Editing a minibinder against a bacterial ribosomal subunit interface protein

The target was a bacterial ribosomal subunit interface protein, or possibly one domain of it: MQIQIRTDHNIEGHEALADWVSSVIKDALSRVSDRITSVDVHLSNQNSDHHEDGNDSMRCMIEARLEGHQPLAVTDQSATLNQSVDGAVEKLTHLIDHTLGRLEHQANHRTDPPLSRSS

The starting design was a helical minibinder of 94 residues: SEYLERLLEYVREVARGMSADQILRVLRELVAAAERRGDEYAVDFFESQINRVEFFAGDPERVYNILVSLAEWLKDNAEDYLELMAEFVREVAN

Computed backbone of the complex, before any changes:
Amino acid sequence: MQIQIRTDHNIEGHEALADWVSSVIKDALSRVSDRITSVDVHLSNQNSDHHEDGNDSMRCMIEARLEGHQPLAVTDQSATLNQSVDGAVEKLTHLIDHTLGRLEHQANHRTDPPLSRSS
Amino acid sequence: SEYLERLLEYVREVARGMSADQILRVLRELVAAAERRGDEYAVDFFESQINRVEFFAGDPERVYNILVSLAEWLKDNAEDYLELMAEFVREVAN
Repeated sequence: MQIQIRTDHNIEGHEALADWVSSVIKDALSRVSDRITSVDVHLSNQNSDHHEDGNDSMRCMIEARLEGHQPLAVTDQSATLNQSVDGAVEKLTHLIDHTLGRLEHQANHRTDPPLSRSS
Repeated sequence: SEYLERLLEYVREVARGMSADQILRVLRELVAAAERRGDEYAVDFFESQINRVEFFAGDPERVYNILVSLAEWLKDNAEDYLELMAEFVREVAN
């Protein structure tokens, strides 16, 4: 699993931030890391574009490439970079779990009779 | 099939002239179609592509490549959605 962290020019301390973000992603995705080829994280400060004052101006977008699947992406916008990263990682974990569950269900769909399903 | 290849080539040609906002309109129509079909996976999947296009809206080449790679994936994995994509591309470009 290759991890790339990108920041726009409005964000300082890239190297320490990238180390922290990379560790958060590795920890959160550890159970499914063999299914993920790459993760691209994009961090930006939106305060001049969308908000008058730093109220939820930090945005994190994460792209994750699953083997043989079109990339998945989530965004989170929060007051701090740490919060935006944590929020985006939580959304990404849920989206990957849901996607992998769907792909495994599709592989088994021709033998899918719910034995005790009620209407 | 030759029909699906023709649809894919149509999307490639027309998408070169489309803005990020036009591409987002196409993707939002695909989400709406998936919602009407109750296809929750497709809804989540197309909304993920909307997130990518919104983020890269200032990079026309990246936005173009997102739509085209999506069309290529649909050709192999979800033919009916490729047909819908081509229809929405035609509508938005006109």

The site spanned target strands carrying H42, M61, E63 and L72 to T75, a loop from G68 to P71, and a helix carrying L95, H98, T99 and R102. The binder laid its third helix across all three, while its fourth helix met the loop at Q70. All structures and binding effects described here were computed, not measured. Each trial edited the incumbent, the best design up to that point, and was compared with it.

Trial 1 made D44N in the binder's third helix, where the aspartate hydrogen-bonded to target H98. Grafting it onto the starting design greatly improved the predicted grip, and the variant became the incumbent. N44 kept that bond and also rested against target L95, while binder S69 now bonded to target Q70 through a backbone contact. A neutral amide may sit more easily than a charge beside a leucine, at least in this version of the binder.

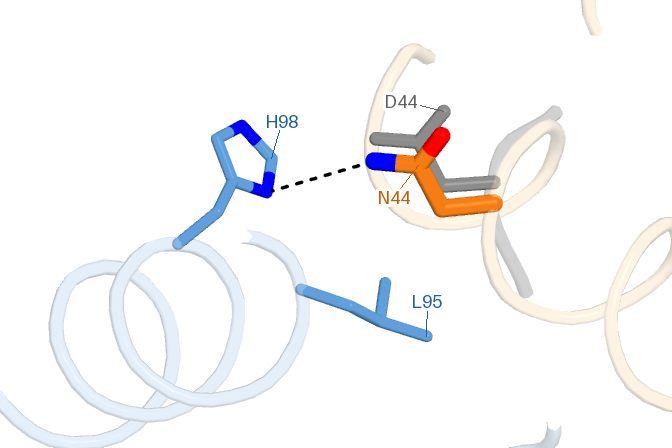
D44N is shown beside target L95 and H98, with the old side chain gray, the new one orange and the target's residues blue. These views use one predicted model apiece and draw its polar contacts as dashes; only those that persist from model to model count as bonds in the text.

Trial 2 combined N51T+S69L. N51 lay against target A73 and T75 and hydrogen-bonded to the A73 backbone, while S69, in the fourth helix, had its backbone bond with target Q70. Predicted binding strength seemed higher than the incumbent's, and both edits were carried forward. T51 sat against target A73 and V74, L69 only grazed Q70, and both hydrogen bonds were gone. Threonine's methyl group may suit that small hydrophobic patch, but neither edit was tested alone.

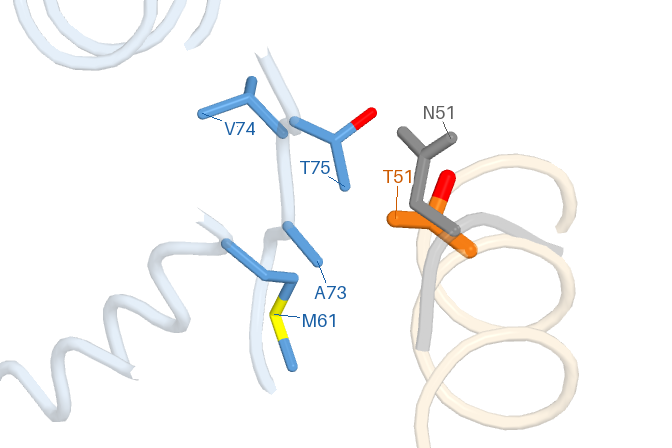
N51T is shown with target M61, A73, V74 and T75.

Trial 3 made T51W, replacing the threonine that lay on target A73 and V74. The edit appeared to leave modelled affinity far lower. W51 touched both residues and T75 too, but binder W73 lost a hydrogen bond to the backbone of target G68. The bulky indole probably disturbed how the binder sat against the loop.

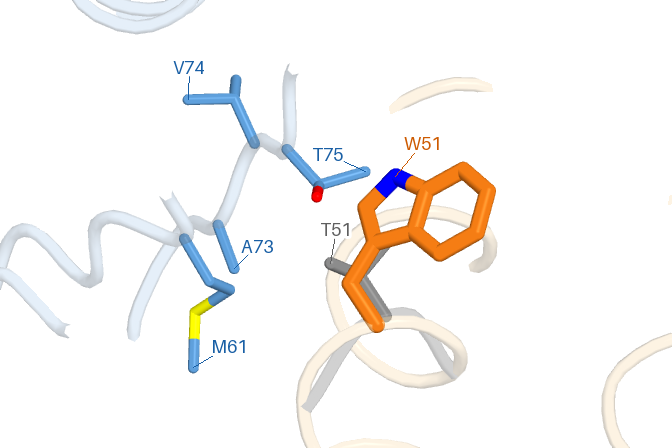
T51W is shown with target M61, A73, V74 and T75.

Trial 4 made S48Y in the middle of the third helix, where serine nestled against target L72 and A73 and hydrogen-bonded to the A73 backbone. With the incumbent as the baseline, the edit sharply lowered predicted affinity. Y48 bonded to target E63 and touched P71, L72 and A73, but the backbone bond vanished and the binder shifted. Binder Y41, N44 and Q49 lost contacts with target T99, L95 and P71, respectively. There was probably too little room for a ring.

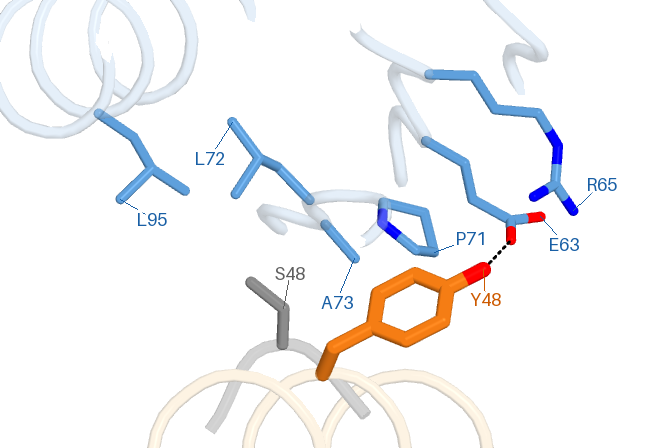
S48Y is shown with target E63, P71, L72 and A73.

Trial 5 paired T51F+R52L. T51 touched target A73 and V74, while R52 lay along target E63, P71 and A73 and formed a salt bridge with E63. Grafting the pair onto the incumbent greatly loosened its predicted grip. The variant could not be placed reliably on the target, so its contacts were unknown. Added bulk at 51 and removal of the charge at 52 were both plausible causes.

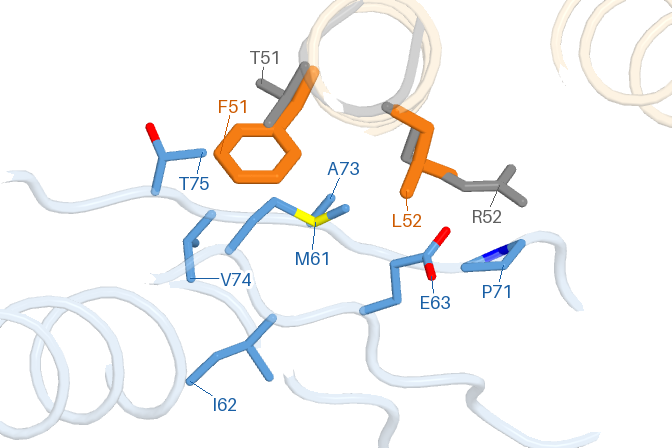
T51F+R52L is laid onto the earlier design's pose, near target E63, P71, A73 and V74.

Trial 6 made F55L, where the binder's phenylalanine covered H42, R59 and M61 on the target strands. Computed binding strength seemed far below the incumbent's. No dependable bound arrangement emerged. Leucine is also hydrophobic, but its shorter, forked side chain may have been unable to span this patch.

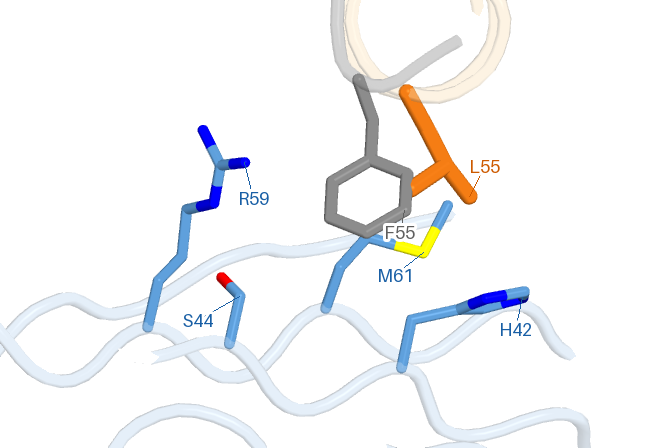
F55L is shown with target H42, S44, R59 and M61.

Trial 7 joined F55I+L69N, replacing the ring over target H42, R59 and M61 and the leucine that brushed target Q70. The pair appeared to leave predicted affinity much lower. I55 reached only M61, and N69 hardly met Q70. Binder N44, F56 and W73 also lost contacts with target L95, M61 and G68, respectively. Thinner coverage of the strands was a likely cause, although this trial could not separate the edits.

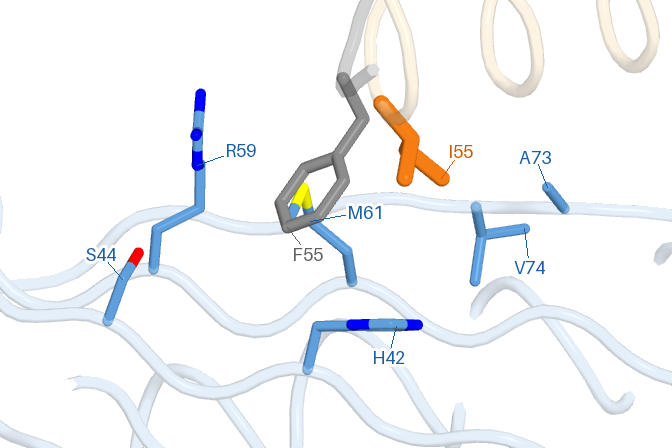
F55I is shown with target H42, R59, M61 and A73.

Trial 8 made R52P+F55L, changing the arginine paired with target E63 and the ring on target H42, R59 and M61. Relative to the incumbent, the edits lowered modelled affinity by a wide margin. The binder's placement was uncertain. F55L had already fared badly alone, and proline probably added trouble, since it cannot form a salt bridge and tends to break helices.

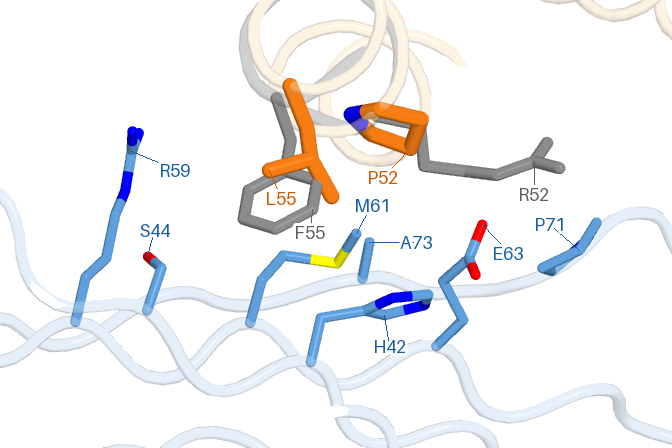
R52P+F55L is laid onto the earlier design's pose, near target H42, R59, M61 and E63.

Trial 9 made S48F at the serine tucked against target L72 and bonded to the A73 backbone. Adding it to the incumbent severely weakened the predicted hold. No trustworthy bound structure resulted. Like tyrosine, phenylalanine was probably too large for the gap, and it had no hydroxyl to offer the backbone.

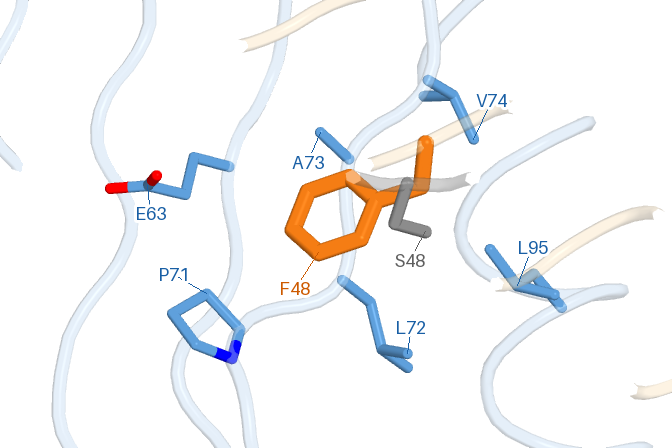
S48F is shown with target P71, L72, A73 and V74.

Trial 10 tested F55I alone, again replacing the ring that met target H42, R59 and M61. Predicted binding seemed far weaker than the incumbent's. The model gave no reliable contacts to inspect, but the result showed that isoleucine here could produce a large drop without L69N.

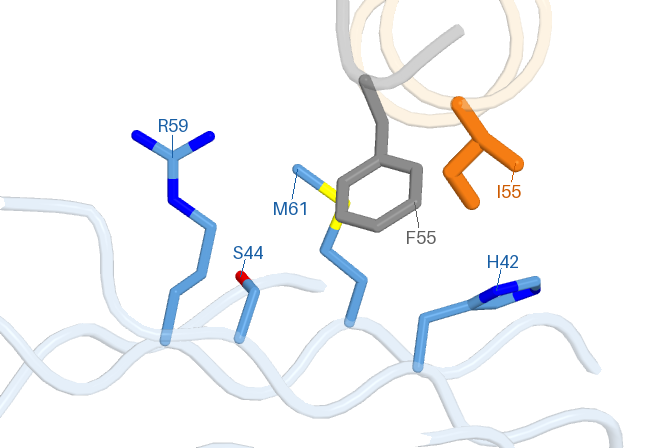
F55I is shown with target H42, S44, R59 and M61.

Trial 11 made F45L, where the binder's ring leaned on Q70 in the target loop. The edit appeared to leave predicted affinity higher, and this variant became the incumbent. L45 still touched Q70, but the binder shifted and its own L70, in the fourth helix, now met that glutamine too. A smaller side chain may have let both helices settle around the loop.

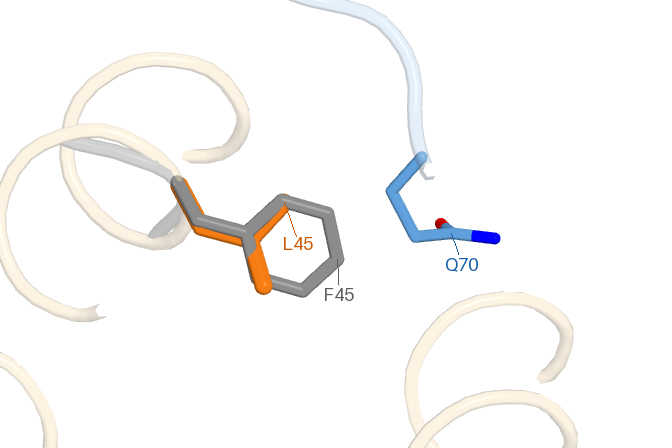
F45L is shown with target Q70.

Trial 12 combined F55M+L69K. F55 still covered target H42, R59 and M61, and L69 skimmed target Q70. Against the new incumbent, the pair kept computed affinity near baseline and was not adopted. M55 retained H42 and M61, and K69 made a backbone hydrogen bond with Q70. Binder E40 lost a bond to target H98, and binder Y41 left target T99. Long, flexible methionine may replace the ring better than leucine or isoleucine, though K69 could have masked a cost.

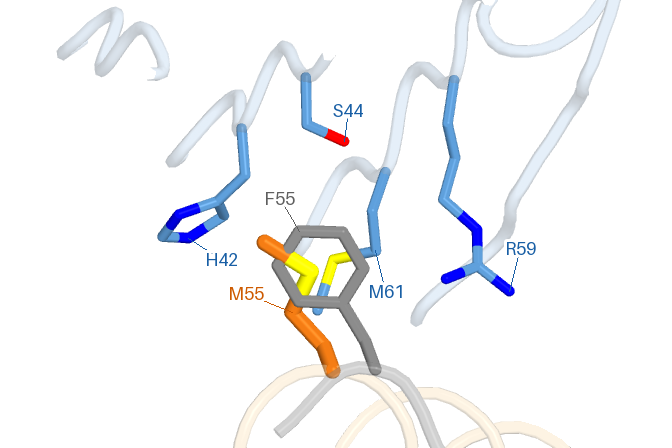
F55M is shown with target H42, S44, R59 and M61.

Trial 13 made N44D+A86V. N44 touched target L95 and bonded to H98, whereas A86, in the binder's fifth helix, had no lasting target contact. Grafting both onto the incumbent left its predicted grip about unchanged, and neither was kept. D44 held both contacts, V86 stayed off the interface, and binder E40 gained contact with target R102. The contacts did not explain why undoing the first edit cost so little. The intervening edits, or A86V, may have made aspartate more acceptable.

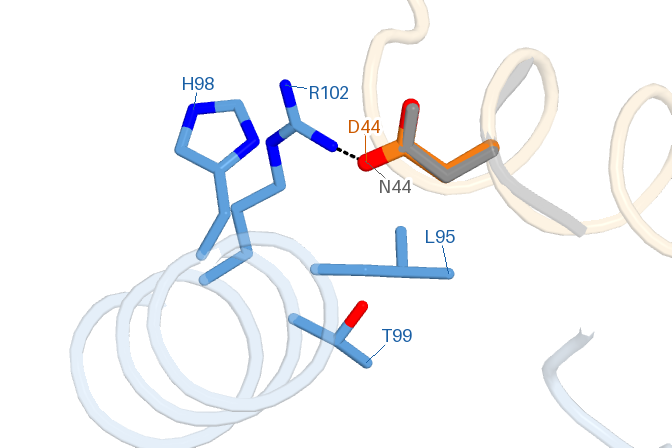
N44D is shown with target L95, H98, T99 and R102.

Trial 14 paired Q22E+L45A. Q22, in the binder's second helix, made no regular contact with the target, while L45 rested on target Q70. Modelled binding strength seemed level with that of the incumbent, which stayed. Neither new residue touched the target consistently. This suggested that the earlier gain at 45 owed more to removing the ring than to leucine's own contact, provided Q22E had little effect.

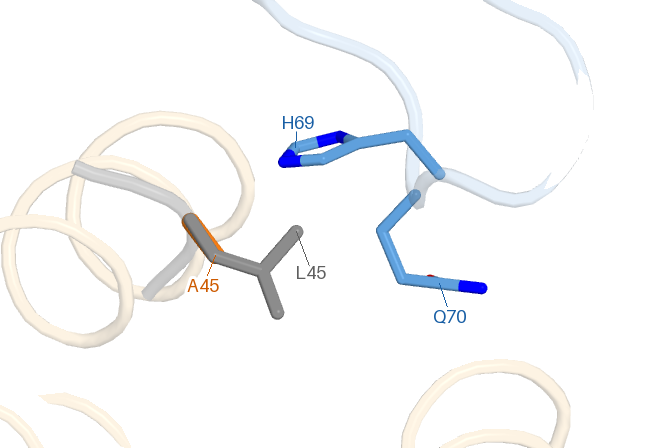
L45A is shown with target H69 and Q70.

Trial 15 joined Y41E+T51I. Y41 hydrogen-bonded to target H69 and lay against T99, R102 and L103 on the target helix, while T51 now touched target A73, V74 and T75. The pair appeared to leave predicted affinity about where it was, and it was not retained. E41 traded the tyrosine's contacts for a hydrogen bond to target Q106, I51 added target M61, and binder L70 parted from target Q70. Both edits may have been tolerated, or a gain from one may have offset a loss from the other.

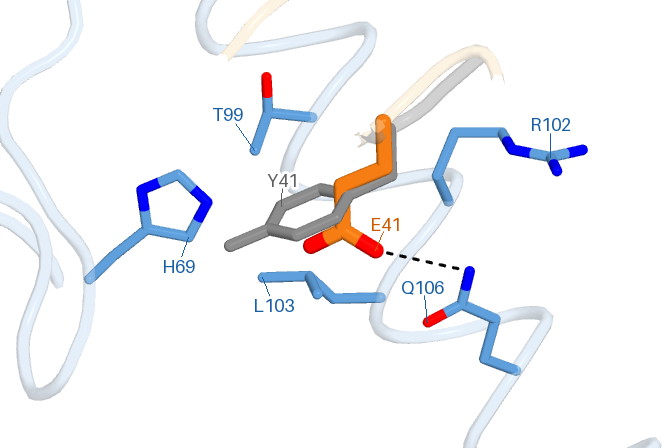
Y41E is shown with target H69, T99, R102, L103 and Q106.

Trial 16 made Q49I, where the binder's glutamine hydrogen-bonded to the backbone of target P71. With the incumbent as the baseline, the edit steeply lowered expected affinity. I49 only brushed target Q70 and P71. Binder E40 lost its bond to target H98, and binder Y41 came away from target T99 and L103. Isoleucine's side chain cannot hydrogen-bond, and losing that anchor on the loop probably unsettled the neighbouring contacts.

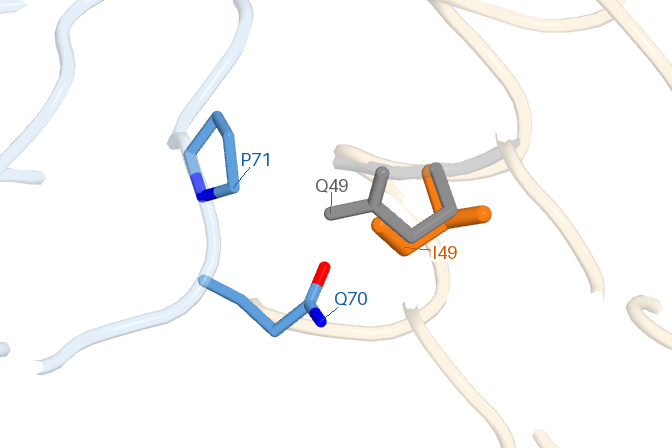
Q49I is shown with target Q70 and P71.

Trial 17 made R52Q. The arginine touched target P71 and A73 and formed the salt bridge with E63, although it also lay near the positive charge of target R65. Putting glutamine into the incumbent greatly loosened its modelled grip. Q52 still touched E63 and A73 but lost the salt bridge and P71, and binder E40 no longer bonded to target H98. Arginine's charge and reach apparently outweighed any repulsion from R65.

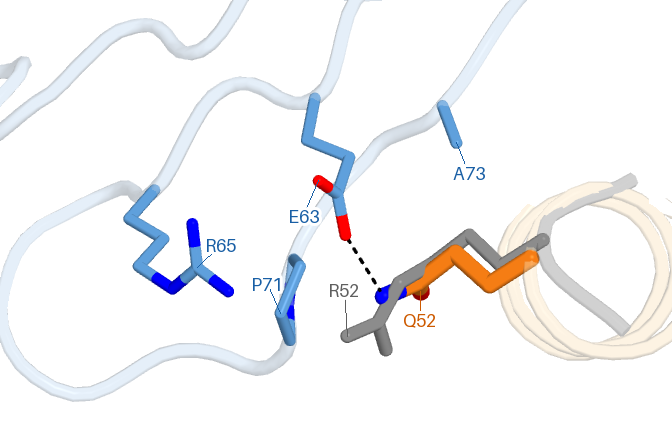
R52Q is shown with target E63, R65, P71 and A73.

Trial 18 combined L45A+L82P. L45 leaned on target Q70, and L82 sat in the binder's fifth helix without a stable target contact. Predicted binding strength seemed lower than the incumbent's. A45 just grazed target H69, P82 remained off the interface, and binder L69 gained contact with target P71. Since L45A had been tolerated alongside Q22E, the likelier cause was proline distorting the binder's own helix.

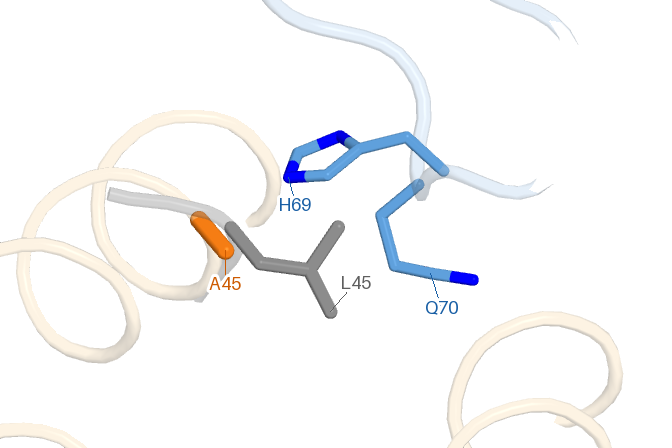
L45A is shown beside target H69 and Q70.

Trial 19 made S48D at the serine that fitted against target L72 and A73 and bonded to the A73 backbone. The edit appeared to leave computed affinity far lower. D48 kept only L72, binder T51 lost target V74 and T75, and binder E40 lost its bond to target H98. Aspartate is much smaller than the rings tried here, so the position probably depended on serine's hydrogen-bond donor as well as its size. Burying a charge may have added to the cost.

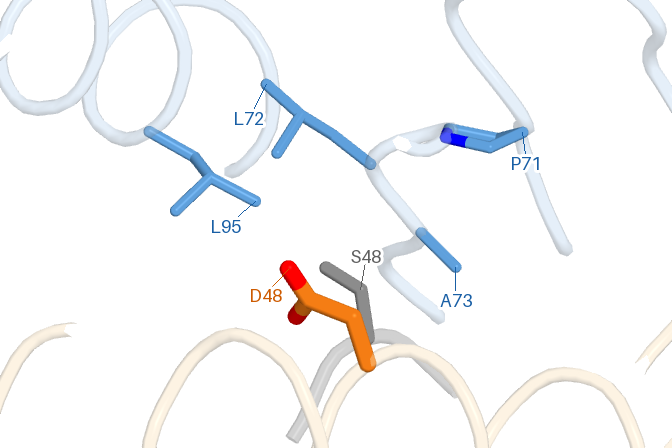
S48D is shown with target P71, L72, A73 and L95.

The best design overall was the incumbent from trial 11, carrying D44N+F45L+N51T+S69L. It was predicted to bind far better than the start, with a confidently modelled interface. Its sequence was: SEYLERLLEYVREVARGMSADQILRVLRELVAAAERRGDEYAVNLFESQITRVEFFAGDPERVYNILVLLAEWLKDNAEDYLELMAEFVREVAN

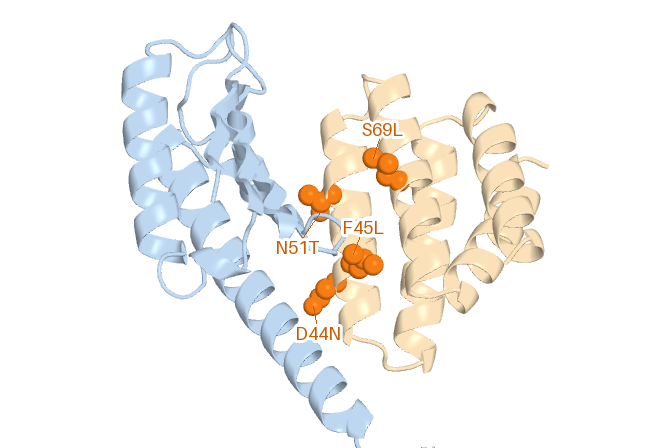
The whole final complex is shown with the target pale blue, the binder pale orange and the side chains that differ from the start as orange spheres.

The predictions favored a binder whose third helix held the target's strands and loop through positions 48, 49, 52 and 55. They preferred a small serine at 48 and a glutamine at 49, bonding to the backbones of target A73 and P71, and a long, positive arginine at 52 to pair with target E63. At 55 they favored phenylalanine over the target's H42 and M61 patch, with methionine a possible substitute seen only alongside another edit.

Around that core, the predictions favored a modest side chain at 51, such as threonine or perhaps isoleucine, and something smaller than phenylalanine at 45. Asparagine suited 44, facing target L95 and H98, though its advantage depended on context, and paired edits suggested some freedom at binder positions 41 and 69. They argued against rings or aspartate at 48, isoleucine at 49, large aromatics at 51, loss of the charge at 52, and leucine or isoleucine at 55. Proline in a helix also looked best avoided, even away from the target.